A phenylalanine sits on a helix of a putative acetyltransferase from Fructilactobacillus fructivorans, offering its greasy ring to anything that docks there. The starting design, an 85-residue minibinder, covered that helix and the nearby loops with its own second and third helices.

Target sequence: MWKVKKFSQLTLDELFKIYQLRCEVFVVEQKITLQDIDDNDKKVWHLFLVDDDNQIICYGRIYEQTNYVTFGRIVVKRDHRGNHLGKNLVENIMNLIADKYPKKEIRIEAQKYVEDLYTSFNFVPTGGIFLEGGVEHIKMKHQPFIK

Starting binder: GINFAAFDFSELSGEEAFEEFMEQMKDEFEYAGEDERHDLAAEFFTRFFAIQRALAESGDFDFSGFVSESAREFFKAMRQLFFGN

Here is the predicted structure of the unmutated complex.
């Protein structure tokens, strides 16, 4: 079951499970040295998938900036990969953006190894490769859903 | 060395610094009201990840084993504090 909540709408159980999932993937698995949790967590939409065992297995966060919308912290739990969940996660993010921010350009800083996924959603690169927390990233954009 | 907030942890091992953080967390939770719990939980997570980052940057090369184990201990303690389990 896909859920979309602001920070204040998250239950403590959901908050714990979201941060545990982000830690397991970004800090433990990927060894990213950035501060994963930041002040943006209080102003984003938290979008996540809850499985039949009440575990959070997919997560992303979406937030508006003055001239664009962005999303990040895109994660699928390690033992649930290979089931199209990464594509489904991006589909749900794009549906949310189409509903809430249809007239805004989308700008993301994607990890390089998932560039092809975002290209399949009609994102295009807008710059070269750069490092963030020791991991290669690429800037990409998507036109507004409504011009 | 490692330097956290108002106390100098530069002479502590990574394990000692983590244990001191865990005790500070329990003390702060004891004085928090129920209406502060959501924000307090987010604060404790933020501090935990800051400690993990500081330990990684100190050049402690046994970092990845420590990170996995300290994360398990941290989330277990958090669950115990906030849910009584």

All the structures and outcomes here were computed, not measured. A script made each variant from the best design so far, called the parent.

## Variant 1: S68Y and M78I

In silico, S68Y with M78I lowered affinity for the target. On the binder's helix 3, Ser68 had grazed target Val28, and Met78 had rested on that phenylalanine, Phe16. The variant could not be placed reliably, so the contacts offered no explanation.

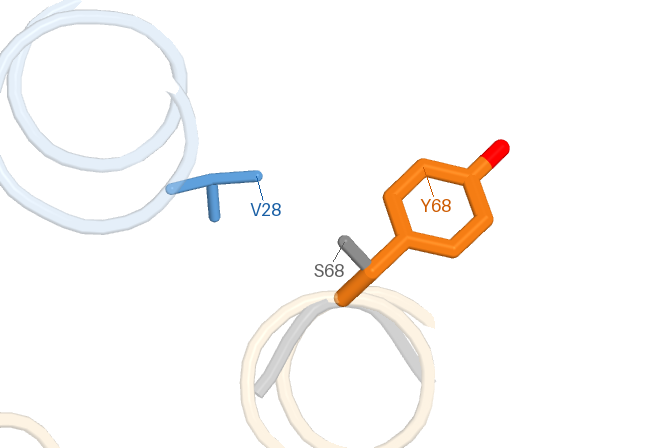
S68Y near target Val28, overlaid on the parent's pose, with the old side chain gray, the new one orange and target residues blue. These views use one predicted model apiece and draw its polar contacts as dashes; a bond that most other predictions lack is treated as absent in the text.

## Variant 2: F49I

F49I gave a binder predicted to be far tighter than the parent. On helix 2, the phenylalanine had touched target Cys23, Val27 and Ile37; isoleucine traded Cys23 for Gln35. Binder Ala42, Phe45 and Phe48 also gained contacts with the target helix, suggesting that the smaller, branched side chain let its neighbors settle in. This became the parent.

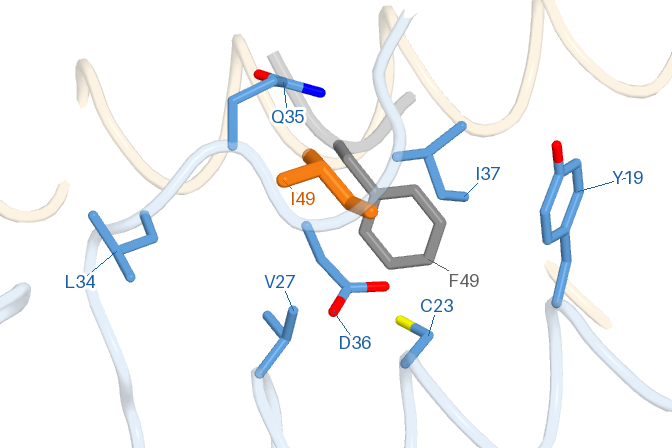
F49I among target Cys23, Val27, Gln35 and Ile37.

## Variant 3: A56S and R79A

With A56S and R79A, the binder was expected to bind far worse. Binder Ala56 had only brushed target Thr33, whereas Arg79 had formed a salt bridge with target Asp13 and leaned on Phe16. Losing the arginine was a plausible cause, but the changes came together and no dependable pose emerged.

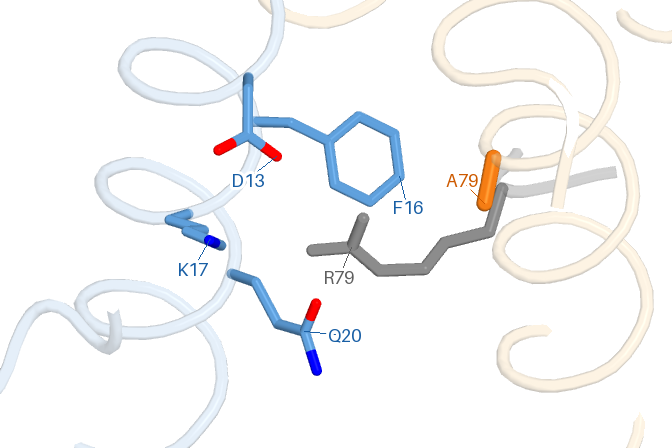
R79A overlaid on the parent's pose, near target Asp13, Phe16 and Gln20.

## Variant 4: T46Q and S68K

T46Q with S68K raised the computed affinity. Binder Gln46 kept the backbone hydrogen bond to target Gln35, reached Ile37 and Asp38, and hydrogen-bonded to Asp39. Binder Lys68 lay against target Val28, which serine had hardly reached. Extra length probably helped at one or both positions, and both changes were carried forward.

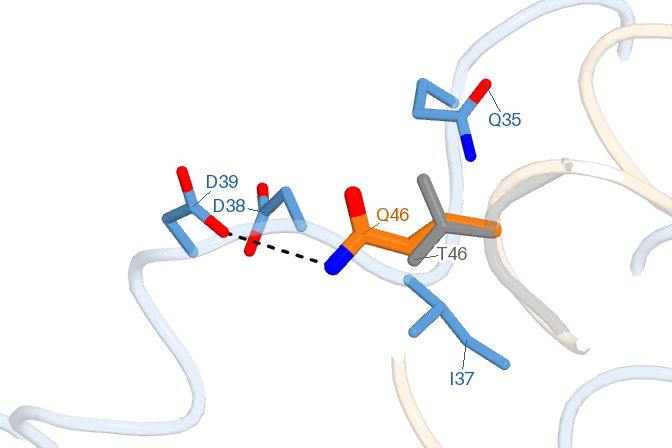
T46Q beside target Gln35, Ile37, Asp38 and Asp39.

## Variant 5: F83Y

The F83Y binder was modelled as looser than its parent. Near the end of helix 3, Phe83 had touched target Leu12, Asp13 and Phe16. Tyrosine added a hydrogen bond to the Asp13 backbone but left Leu12, and binder Phe45 lost target Phe16. The new bond apparently did not repay the lost hydrophobic packing.

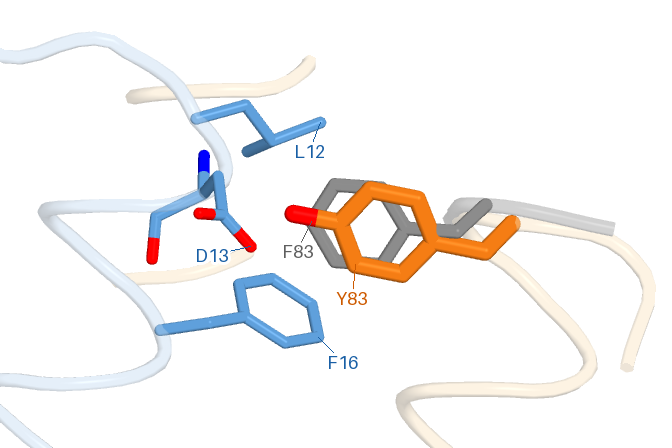
F83Y beside target Leu12, Asp13 and Phe16.

## Variant 6: I49F and R53K

Once I49F and R53K were made, predicted binding was far worse. The restored ring at binder position 49 touched target Ile37 in place of Gln35. Binder Lys53 stayed against the target loop but lacked arginine's hydrogen bond to the Thr33 backbone. Undoing F49I probably hurt, though the lysine may have shared the blame.

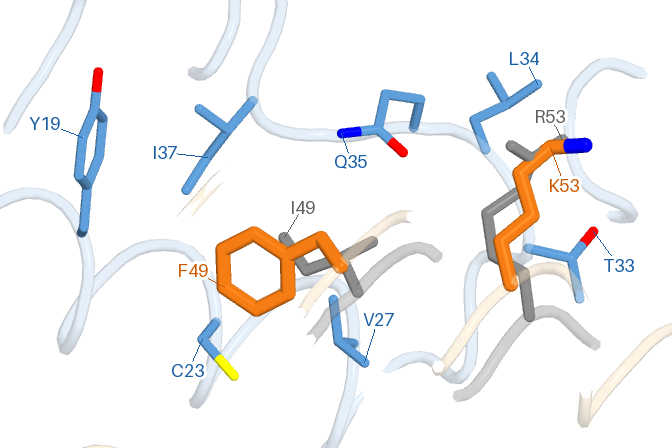
I49F and R53K with target Cys23, Val27, Thr33, Gln35 and Ile37.

## Variant 7: Q52L

In the calculations, Q52L reduced affinity. Gln52, on the binder's helix 2, had rested against target Val27. Leucine scarcely reached it, and binder Ile49 lost target Cys23. Even opposite a valine, reach and shape seemed to matter more than greasiness.

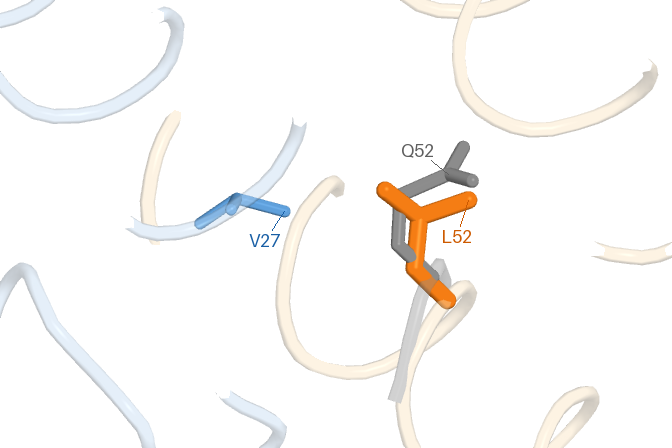
Q52L opposite target Val27.

## Variant 8: R37T and F75W

R37T with F75W left a binder expected to be far looser than the parent. Binder Arg37 had skimmed target Leu12, while Phe75 had lain across target Gln20, Cys23 and Glu24. With no trustworthy pose for the variant, the cause stayed unclear.

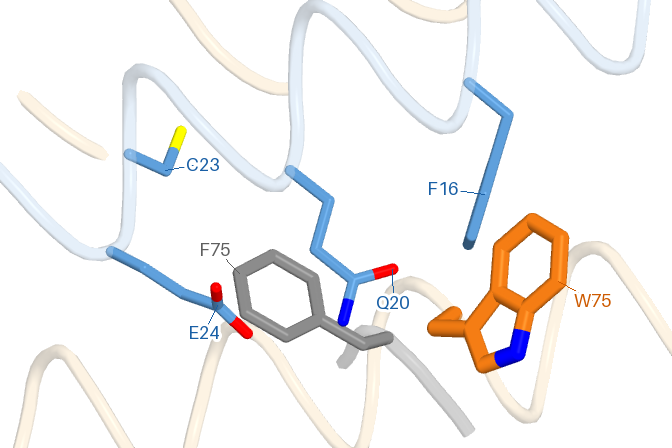
F75W overlaid on the parent's pose, near target Gln20, Cys23 and Glu24.

## Variant 9: S64A and F83P

Given S64A and F83P, the binder was predicted to bind much worse. Binder position 64 kept its glancing contact with target Lys31, but Pro83 had no lasting hold on target Leu12, Asp13 or Phe16. Proline both removes the ring and tends to disrupt helices, making it the likelier culprit.

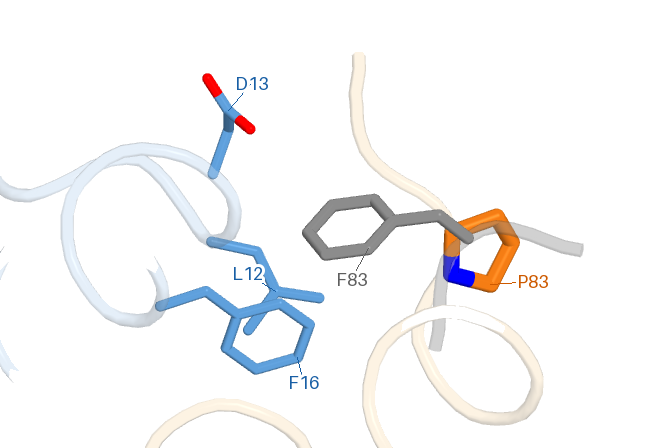
F83P beside target Leu12, Asp13 and Phe16.

## Variant 10: F45Y and Q52L

F45Y with Q52L sharply lowered the modelled affinity. In the middle of the interface, binder Tyr45 kept target Tyr19, Cys23 and Ile37 but lost Phe16, and Leu52 again fell short of packing against target Val27. Binder Gln46 also lost its bond to target Gln35. Since Q52L alone had cost less, the added hydroxyl probably did further harm.

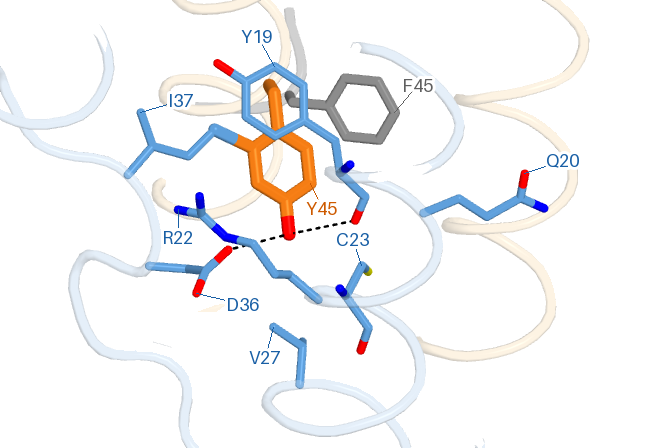
F45Y among target Tyr19, Cys23 and Ile37.

## Variant 11: R37F and Q52H

The binder carrying R37F and Q52H was computed to be far looser. Its Phe37 made fuller contact with target Leu12 than arginine had, but neighboring His38 lost its packing and hydrogen bond there. Binder His52 only grazed target Val27. Competition for Leu12, poorer packing at Val27, or both could have been responsible.

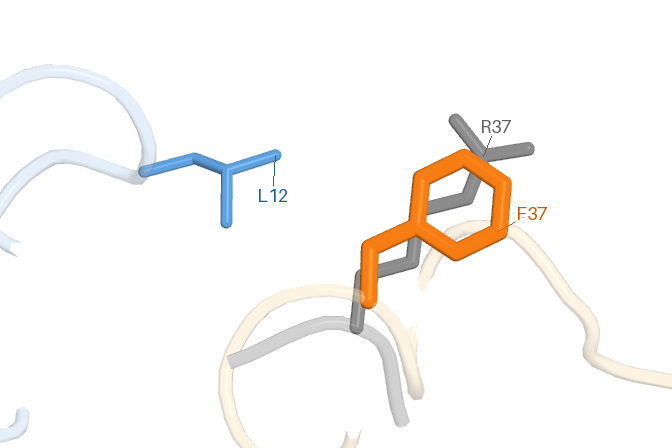
R37F next to target Leu12.

## Variant 12: I49Q and R53K

With I49Q and R53K in place, the expected binding was far worse. Binder Gln49 hydrogen-bonded to the backbone of target Asp36 and Ile37 but left Cys23 and Gln35. Binder Lys53 again lacked the bond to target Thr33. Burying an amide means stripping away its water, which may have cost more than the new bonds returned, though neither change was tried alone.

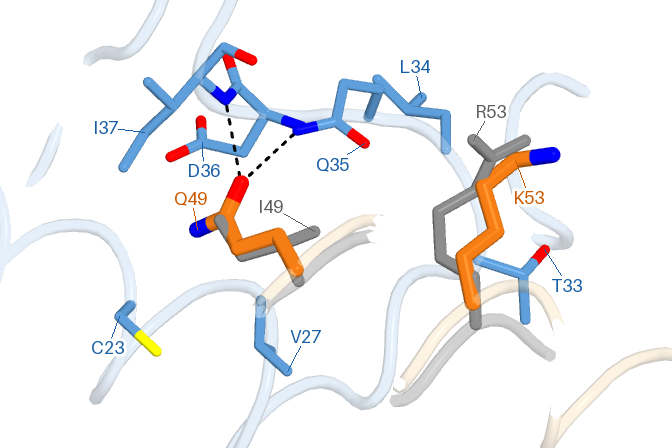
I49Q and R53K with target Val27, Thr33, Asp36 and Ile37.

## Variant 13: F75V and R79Q

In silico, F75V with R79Q cut affinity steeply. Binder Val75 touched target Phe16 and Gln20 but no longer covered Cys23 and Glu24. Binder Gln79 stayed on Phe16 without the hydrogen bond that arginine made to target Gln20 in this parent. Together, the shorter side chains probably loosened helix 3.

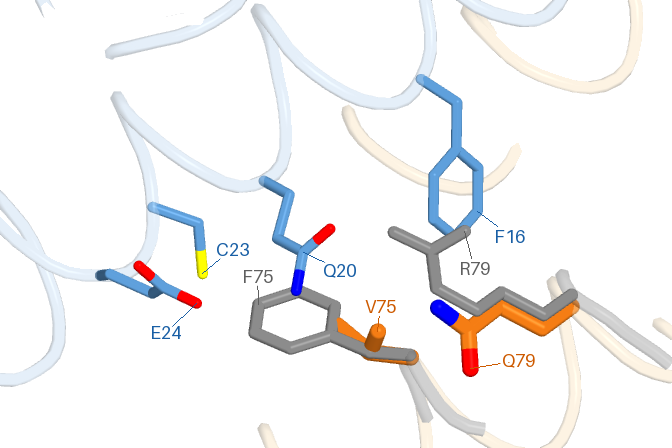
F75V and R79Q facing target Phe16, Gln20, Cys23 and Glu24.

## Variant 14: H38K and A42T

H38K with A42T produced a binder predicted to be tighter than the parent. Binder His38 had hydrogen-bonded to the backbone of target Leu10 and Leu12; lysine bonded to that of Phe7, Ser8 and Leu10. An ammonium group suits the free carbonyls at the end of a helix. Binder Thr42 gave up alanine's contact with target Phe7 but added a hydrogen bond to Tyr19. Either change could have helped, and both entered the parent.

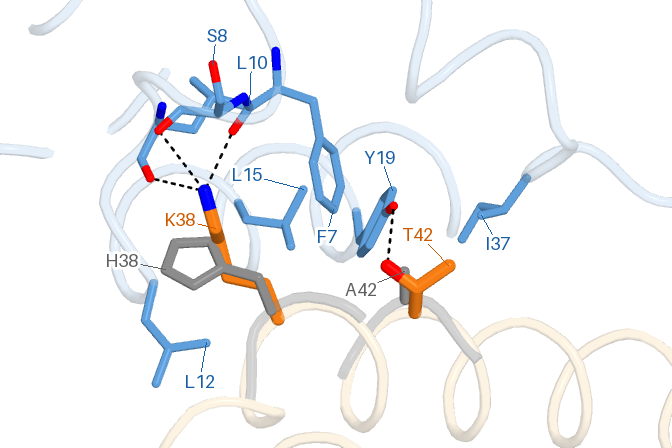
H38K and A42T with target Phe7, Ser8, Leu10 and Tyr19.

## Variant 15: F75W

With F75W alone, the binder was expected to bind about equally well. Tryptophan covered target Gln20, Cys23 and Glu24 just as phenylalanine had, and the parent kept Phe75. This hinted that variant 8 had suffered from R37T or the combination, although its parent was different.

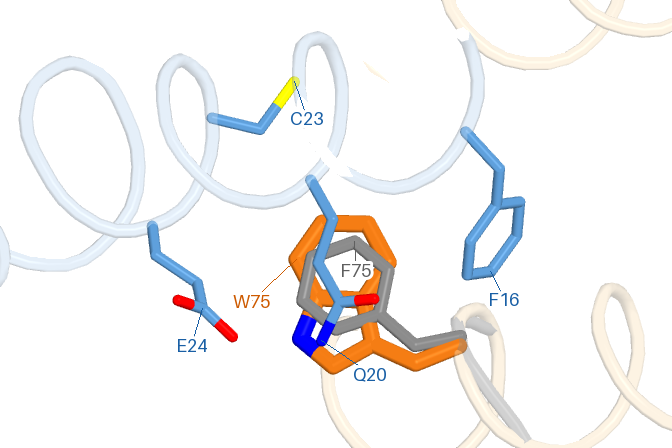
F75W against target Gln20, Cys23 and Glu24.

## Variant 16: M78R

M78R greatly lowered the predicted affinity. Binder Met78 had sat against target Phe16, but arginine found no stable partner. The pose shifted, and helix 3 lost contacts with target Val28 and Lys31. A charged group was probably a poor replacement in this hydrophobic cluster.

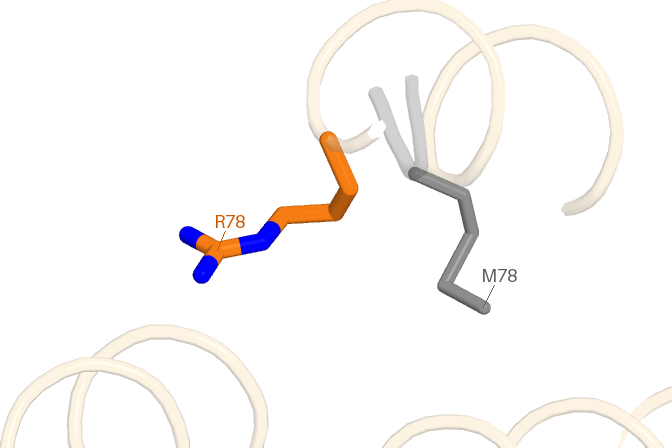
M78R with the parent overlaid on the new pose, and no target residue near enough to draw.

## What the target wants

The best design was variant 14, which carried H38K, A42T, T46Q, F49I and S68K. It was predicted to bind far better than the start, with a confidently modelled interface.

Final binder: GINFAAFDFSELSGEEAFEEFMEQMKDEFEYAGEDERKDLATEFFQRFIAIQRALAESGDFDFSGFVKESAREFFKAMRQLFFGN

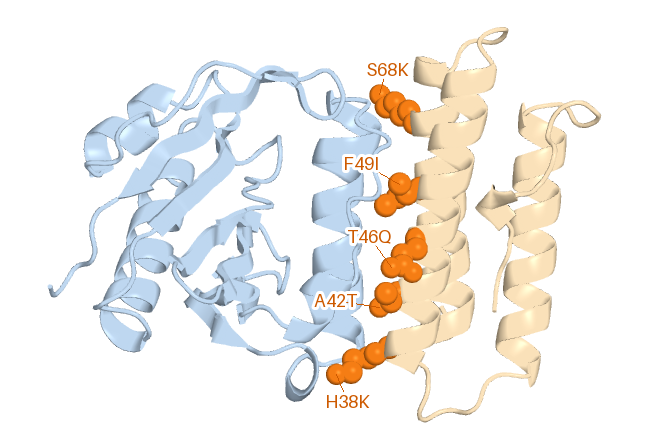
The final complex, with the target pale blue, the binder pale orange and side chains that differ from the start as orange spheres.

The predictions favored a hydrophobic core, with binder Phe45, Met78 and Phe83 gathered around target Phe16. Farther along, they preferred a compact isoleucine at binder position 49, against target Val27, and accepted either phenylalanine or tryptophan at 75, over target Cys23.

Around that core, the favored designs had polar side chains that reached their partners. Binder Lys38 met the backbone around target Ser8, Thr42 met target Tyr19, and Arg79 met target Gln20. Binder Gln46 and Arg53 lay along the target loop from Thr33 to Ile37, while binder Gln52 and Lys68 covered target Val27 and Val28. Apart from Gln52, these were tested only in paired changes.

The predictions argued against adding hydroxyls or charge to the cluster around Phe16, and against leucine at binder position 52. Variants that shortened Arg79 or replaced Arg53 also fared badly, always alongside another change. New hydrogen bonds were favored only when the core packing survived.